The target was a 3'-5' exonuclease from Vibrio.

Target sequence: MPENEQTMLIVDFEATCDEGERSIPRHKMEIIEIGAVKVRLSDFQCIDEYQSLIKPVRTPILTEFCTELTGITQRDVDSASSFYEVITDFFNWCWQSSTTVAWGSWAMYDYYQLEQDCEHFFVDNELLCIEHLNLKNLYGDATHGRRRGLKNAIIEQNLSFEGRNHRGLDDAKNAYRVINHIPRFRDIVKNSIRENN

Starting nanobody (VHH) binder, numbered sequentially along the chain: EVQLVESGGGLVQAGGSLRLSCAASGFTGTVLYEDWYRQAPGKQRVVVASIFDGGETSYSNSVKGRFTISRDNAKNTVYLQMNSLKPEDTAVYYCAALELGPDLTYYYYWGQGTQVTVSS

Folding the sequences together gives this model.
């Protein structure tokens, strides 16, 4: 494949949750939204976006906390497609029209959440075949500073958060904005991929 | 108070069969699904079969075609029929259940586990 066709993904998942993990501990959470952006590595431009809701079946009733946090309502998830249908469609999107060589998320949460849902629903996790980047850690490296949550990183870089925090696509786009704002961050991301390939 | 009690484990030769039972009591809300997990020595506990409120079932690839989960609602008992057993099926088997309580809070319960040993 031509080098200018190589891409990476920036992915954010939203999941069923409860305050302090009271009625929904971490190992019972399941994905209810996928948001992602596809970034061409040659010029670091966002060339595609993905968004889909997922109907939860193991924690099918959203808590008030989850809806207040995300803005995702019970009606939204009740009308959504199944995990199998959505994750299959998402994986096809990951590979189409480009050579996707890596994916990243803000911290490791999304990595482990995807692994958990694929295990619970007996689906092969196709992202295991490419490198995962912990963008929160790389942000610390890029800024010679402490690791920051995404909203705090946005503030630290004198940016304004665009859209709604705790929505998959909006979070993925804001993570992209932080990386694209900082030349050293872009370089660190590109170098991390090349070193592992 | 919710209790899940597994039974039916034991020692069996490869190729044999066992039927595990999980007797449940004490639920006040809706049981949304019940699972069978297993934990092999030195391994993490993993789900092998699930049965949902509507009767749908799912299985891990390692047991699909050999194990069957079923439920007798009148007895509040979930079964795991294990056929064509292999030494790699040796594990402690746990039943688990997720309840949506009348307070709309999720409650997750585990049984104590029952040992299954498959000799070669």
């Amino acid at each position: 494949m031509p080098e200018n066709e190589q891409t990476m993904l920036i992915v954010d998942f939203e999941a069923t949750c409860d305050e302090g993990e009271r009625s929904i501990p971490r190992h019972k959470m399941e994905i209810i939204e996928i948001g992602a952006v596809k970034v061409r590595l040659s010029d670091f431009q966002c060339i595609d976006e993905y968004q889909s809701l997922i109907k939860p079946v193991r924690t099918p009733i959203l808590t008030e906390f989850c809806t207040e946090l995300t803005g995702i309502t019970q009606r939204d998830v009740d009308s959504a497609s199944s995990f199998y249908e959505v994750i299959t469609d998402f994986f096809n999107w990951c590979w189409q029209s480009s050579t996707t060589v890596a994916w990243g998320s803000w911290a490791m949460y999304d990595y482990y959440q995807l692994e958990q849902d694929c295990e619970h629903f007996f689906v092969d996790n196709e992202l295991l075949c490419i490198e995962h980047l912990n963008l929160k850690n790389l942000y610390g490296d890029a800024t010679h500073g402490r690791r920051r949550g995404l909203k705090n990183a946005i503030i630290e870089q004198n940016l304004s958060f665009e859209g709604r925090n705790h929505r998959g696509l909006d979070d993925a786009k804001n993570a992209y904005r932080v990386i694209n704002h900082i030349p050293r961050f872009r370089d660190i991301v590109k170098n991390s991929i090349r070193e592992n390939n | 108070e919710v209790q899940l009690v597994e039974s039916g484990g034991g020692l069996v030769q490869a190729g044999g069969s066992l039927r595990l039972s999980c007797a449940a009591s004490g639920f006040t809300g809706t049981v949304l699904y019940e699972d069978w997990y297993r934990q092999a020595p030195g391994k993490q506990r993993v789900v092998v079969a699930s049965i949902f409120d509507g009767g749908e079932t799912s299985y891990s690839n390692s047991v699909k075609g050999r194990f069957t989960i079923s439920r007798d609602n009148a007895k509040n008992t979930v079964y795991l029929q294990m056929n064509s057993l292999k030494p790699e099926d040796t594990a402690v088997y746990y039943c688990a259940a997720l309840e949506l309580g009348p307070d709309l809070t999720y409650y997750y319960y585990w049984g104590q586990g029952t040992q299954v040993t498959v000799s070669s």

Every structure and binding outcome described here was predicted by computation, and none was measured.

The first step substituted L98Y in CDR3, and the variant was expected to bind more weakly than the starting design. Leu98 had only grazed target Arg58. With tyrosine there, the binder could not be placed reliably on the target, so crowding by the larger ring was only a possible explanation. The starting design remained the current lead.

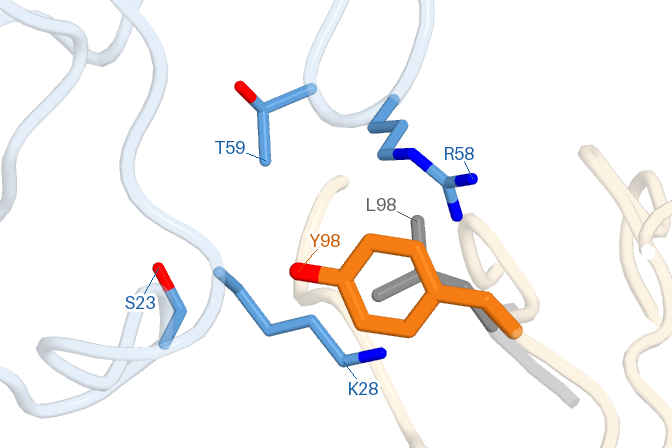
L98Y near target Ser23, Lys28, Arg58 and Thr59, with the old side chain in gray, the new one in orange and target residues in blue. These views use one predicted model apiece and draw its polar contacts as dashes; the text counts only contacts that most of the models share.

With Y33F in CDR1, the predicted grip on the target loosened. Tyr33 had rested against target Arg58 and formed a hydrogen bond to its backbone. Phenylalanine keeps the ring but lacks the hydroxyl, which suggested that this bond mattered, although the variant gave no dependable complex to inspect. Tyr33 was retained.

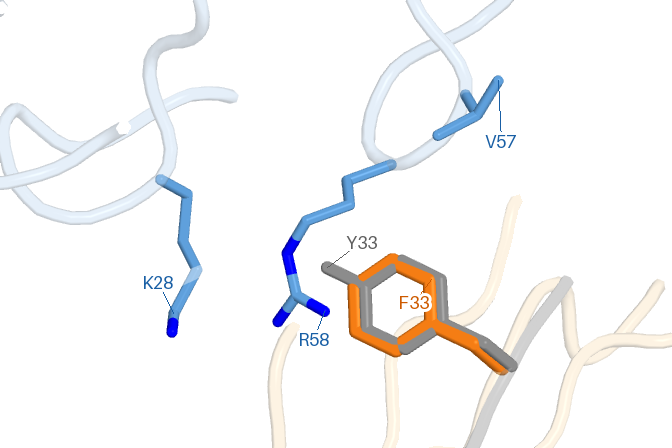
Y33F with target Lys28, Val57 and Arg58.

S58L in CDR2 made predicted binding stronger. Both the old serine and the new leucine lay against target Phe122, but leucine offers an aromatic ring more nonpolar surface, which probably improved an existing contact. This variant became the current lead.

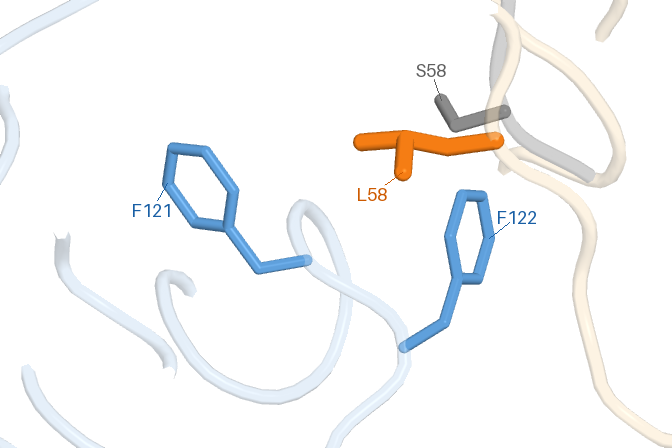
S58L beside target Phe121 and Phe122.

For the F52Y variant, also in CDR2, binding was expected to be much stronger than the current lead's. Tyrosine preserved the ring's contacts with target Val57 and Arg58 and added a hydrogen bond to Arg58, while binder Tyr33 gained a hydrogen bond to the same arginine. The added hydroxyl may thus have helped hold Arg58 between two tyrosines. F52Y was carried forward with S58L.

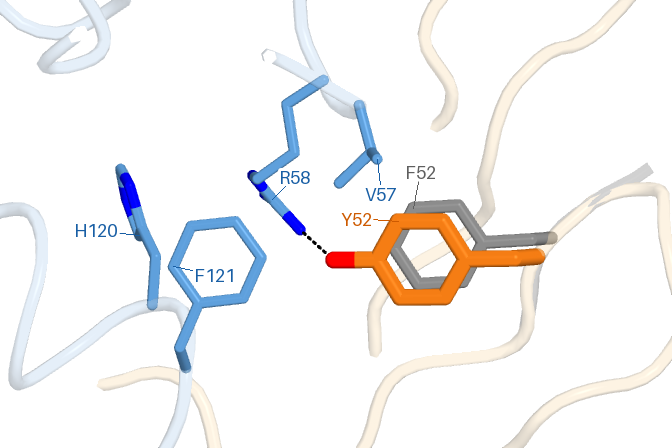
F52Y with target Val57, Arg58, His120 and Phe121.

The next step introduced Y33D, and the modelled grip loosened sharply. Aspartate gave up the tyrosine's packing and hydrogen bond with target Arg58 and formed a salt bridge with target Lys28, as did binder Asp35. Binder Leu100 and Tyr108 picked up contacts with target Ile61 and Pro25, respectively, while binder Tyr106 lost its contact with target Pro60. The new interactions apparently could not replace those of the tyrosine, and the substitution was dropped.

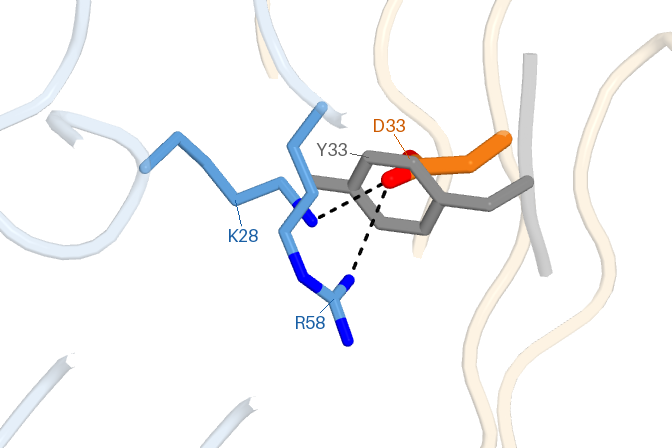
Y33D with target Lys28 and Arg58.

S50I in CDR2 made computed binding far weaker. In the current lead, Ser50 only brushed target Arg58 and Phe122. A bulkier, branched side chain may not have fitted beside these residues, but no trustworthy arrangement of the complex emerged to confirm this. Serine stayed.

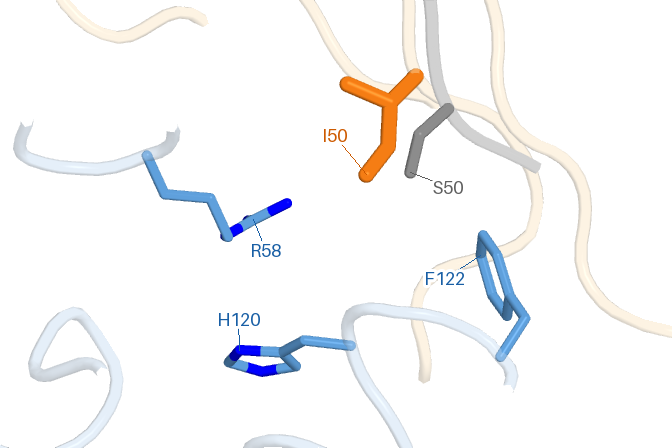
S50I near target Arg58, His120 and Phe122.

For Y106I in CDR3, much weaker binding was expected. Tyr106 had lain against target Ile24, Thr59 and Pro60 and hydrogen-bonded to the backbone of Thr59 and Ile61. The variant's placement was uncertain, but isoleucine, being shorter and without a polar side-chain group, probably could not do both jobs. The current lead was unchanged.

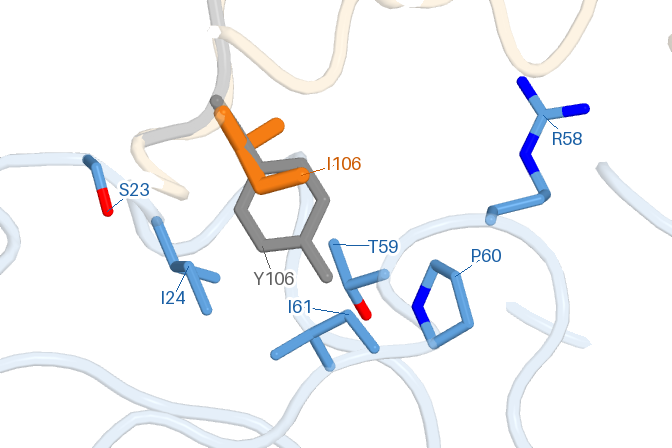
The Y106I variant laid onto the earlier design's pose, with target Ser23, Ile24 and Arg58 through Ile61.

The predicted grip of the Y33R variant was far looser than the current lead's. The binder adopted a different pose, in which Arg33 made a hydrogen bond to target Asn92 and a salt bridge with target Glu126 in place of the tyrosine's contacts with target Arg58. A positive charge may have been poorly tolerated next to that arginine. The variant was set aside.

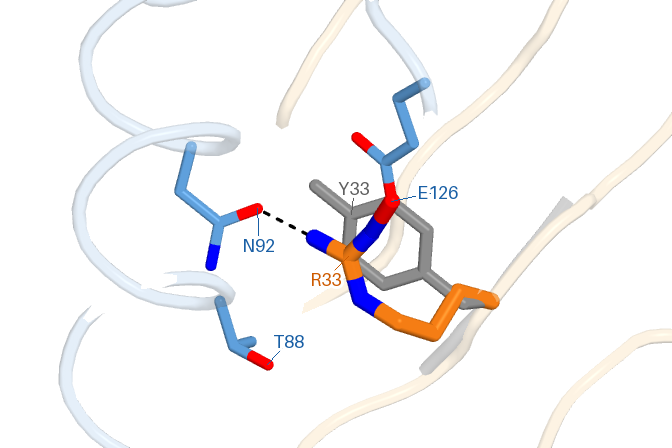
Y33R with target Thr88, Asn92 and Glu126, the old binder laid onto the new pose.

Y33H made predicted binding much weaker. Histidine still leaned on target Arg58 but did not reproduce the tyrosine's hydrogen bond. As with phenylalanine, a ring alone seemed insufficient without the hydroxyl at its tip, and Tyr33 was kept.

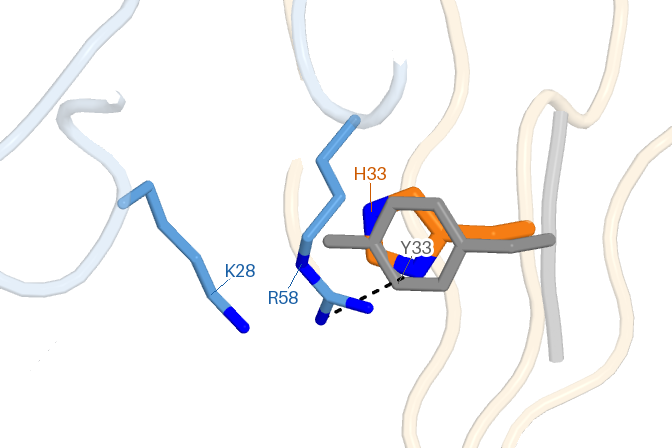
Y33H with target Lys28 and Arg58.

The L32V variant, altered in CDR1, was expected to bind more strongly than the current lead. Leu32 had contacted target Pro60, whereas valine met both Pro60 and Arg58, and binder Leu100 gained a contact with target Ile61. The shorter side chain may have let the binder settle more snugly against this target loop. L32V joined S58L and F52Y in the current lead.

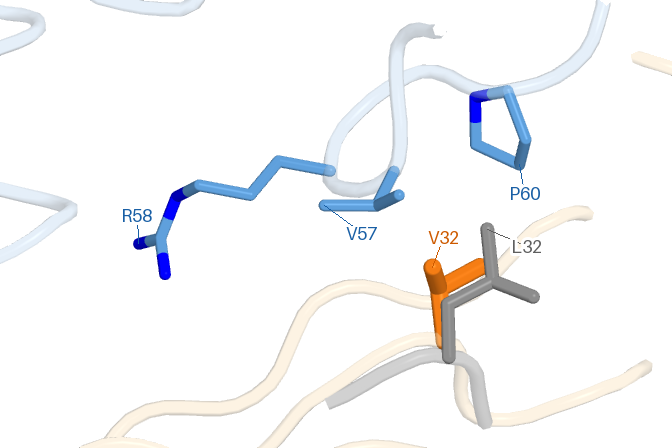
L32V beside target Val57, Arg58 and Pro60.

With Y52F, which restored the starting residue, the computed grip loosened. Phenylalanine still lay against target Val57 and Arg58, but the hydrogen bond to Arg58 disappeared, as did one from the backbone of binder Tyr106 to target Ser23. This supported the inference that the hydroxyl at binder position 52 was useful, and tyrosine was retained.

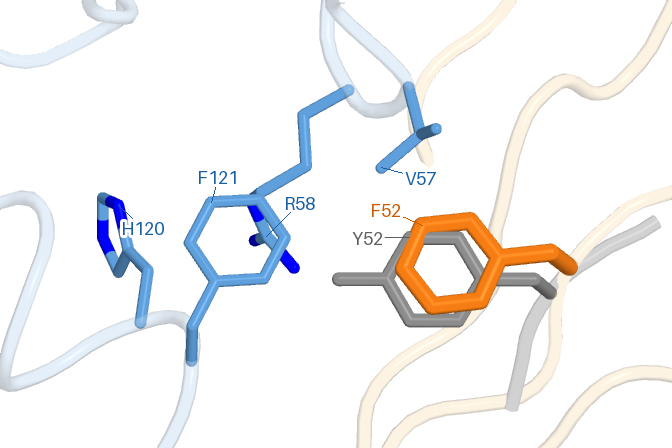
Y52F with target Val57, Arg58, His120 and Phe121.

Y59V in CDR2 made no appreciable difference to predicted binding. Tyrosine and valine each made only glancing contact with target Phe122, so this side chain probably contributed little to the interface. The substitution was not adopted.

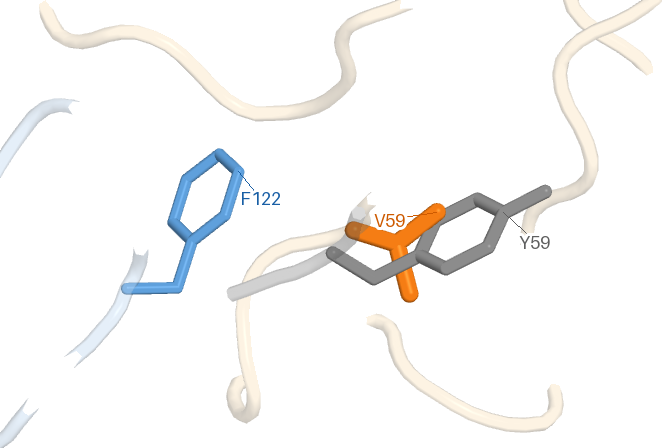
Y59V near target Phe122.

For the Y52I variant, binding was expected to fall far below the current lead's. Isoleucine scarcely reached target Val57 and Arg58 and made no hydrogen bond to the latter, and binder Tyr106 lost its backbone bond to target Ser23. The larger penalty than with Y52F suggested that the ring's packing mattered in addition to the hydroxyl. Tyr52 stayed.

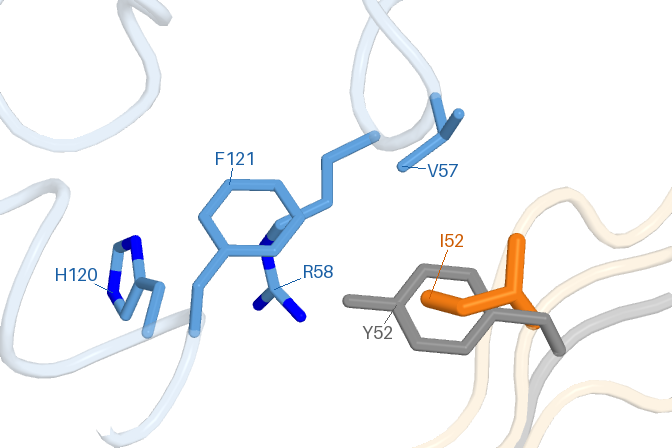
Y52I with target Val57, Arg58, His120 and Phe121.

Y33H was tried again, now alongside Val32, and the modelled grip loosened. Histidine once more kept the contact with target Arg58 and lost the hydrogen bond. The penalty was less severe than before, a difference these contacts did not explain. The current lead stood.

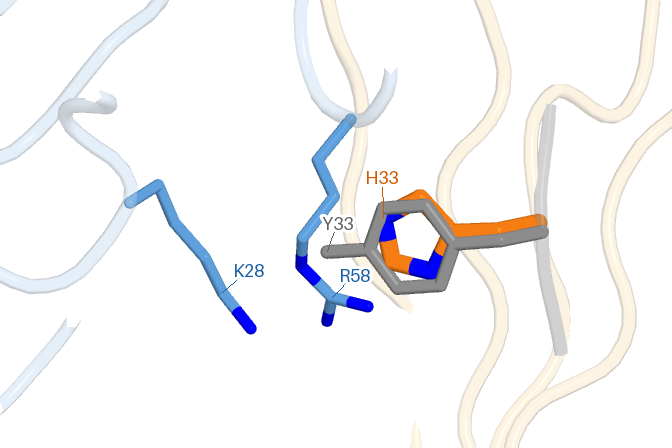
Y33H in the Val32 binder, with target Lys28 and Arg58.

Y106Q made predicted binding far weaker. Glutamine kept the hydrogen bond to the backbone of target Ile61 and touched Thr59 and Ile61, but lost the contacts with target Ser23, Ile24 and Pro60. Elsewhere, binder Val32 came away from target Arg58 and Pro60, the hydrogen bond from binder Tyr33 shifted to the Arg58 backbone, and binder Leu104 met target Ile61. A polar group without the broad ring apparently could not keep this region seated, and the variant was discarded.

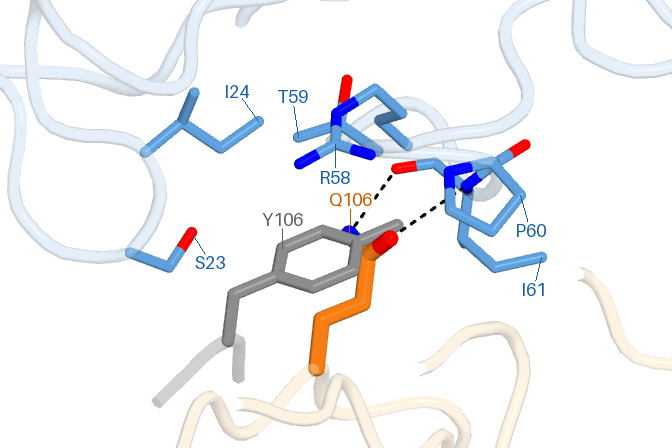
Y106Q with target Ser23, Ile24 and Arg58 through Ile61.

For Y108A in CDR3, binding was expected to be on par with the current lead's. Tyr108 had rested against target Lys28, which alanine hardly reached, and the backbone bond from binder Tyr106 to target Ser23 was lost. Neither interaction therefore seemed essential. The substitution was not carried forward.

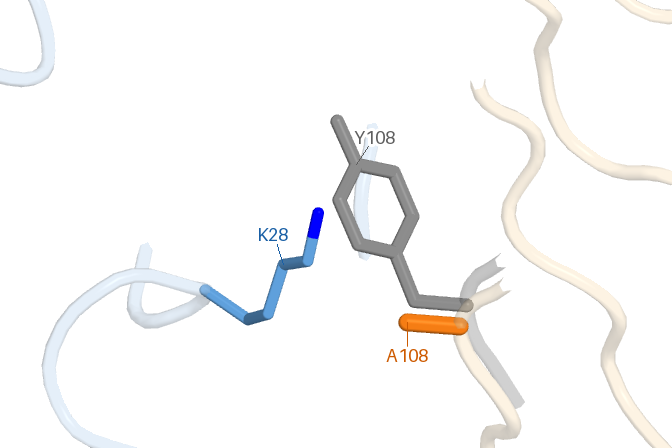
Y108A beside target Lys28.

With P102S in CDR3, the predicted grip neither tightened nor loosened. Neither proline nor serine made a persistent contact with the target, and binder Tyr106 again lost its backbone bond to target Ser23 at no evident cost. Pro102 was kept.

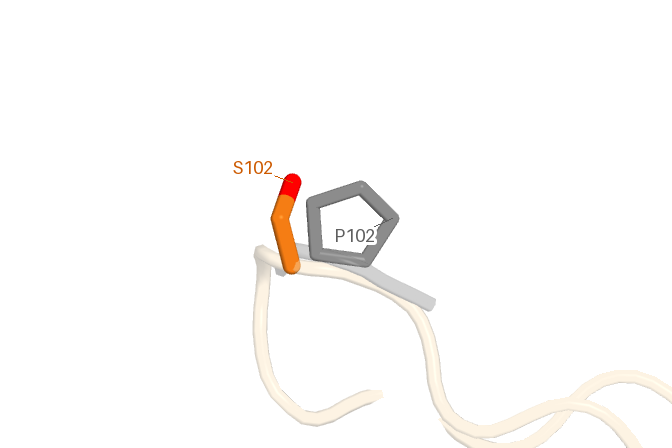
P102S, with no target residue near enough to be drawn.

The best design overall carried L32V, F52Y and S58L, gave a confidently modelled interface, and was predicted to bind far more strongly than the starting design.

Final sequence: EVQLVESGGGLVQAGGSLRLSCAASGFTGTVVYEDWYRQAPGKQRVVVASIYDGGETLYSNSVKGRFTISRDNAKNTVYLQMNSLKPEDTAVYYCAALELGPDLTYYYYWGQGTQVTVSS

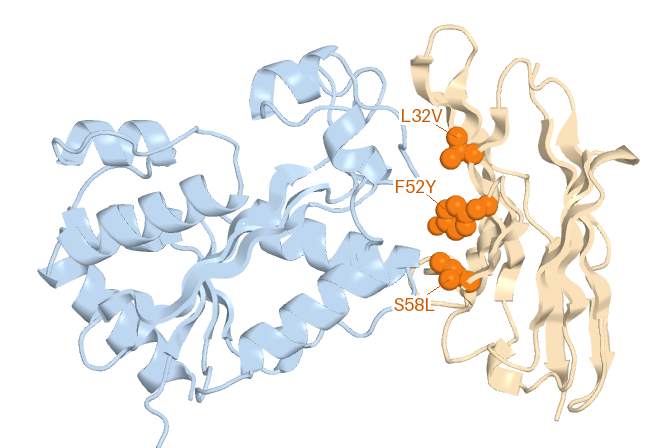
The whole final complex, with the target in pale blue, the binder in pale orange and the side chains that differ from the start as orange spheres.

Taken together, the predictions favored a binder that surrounded target Arg58, with tyrosines at binder positions 33 and 52 each supplying ring packing and a hydrogen bond. Binder Asp35 added a salt bridge to that arginine, although it was never varied. They also favored tyrosine at binder position 106, spanning target Ile24, Thr59 and Pro60 while bonding to the Ile61 backbone. Nonpolar side chains completed the interface: a compact valine at binder position 32 against target Arg58 and Pro60, and leucine at binder position 58 against target Phe121 and Phe122. Binder positions 59, 102 and 108 each tolerated the one substitution tried. In the binder, the predictions argued against either charge at position 33, rings lacking the hydroxyl at 33 or 52, nonaromatic replacements at 52 or 106, and the added bulk of isoleucine at 50 or tyrosine at 98.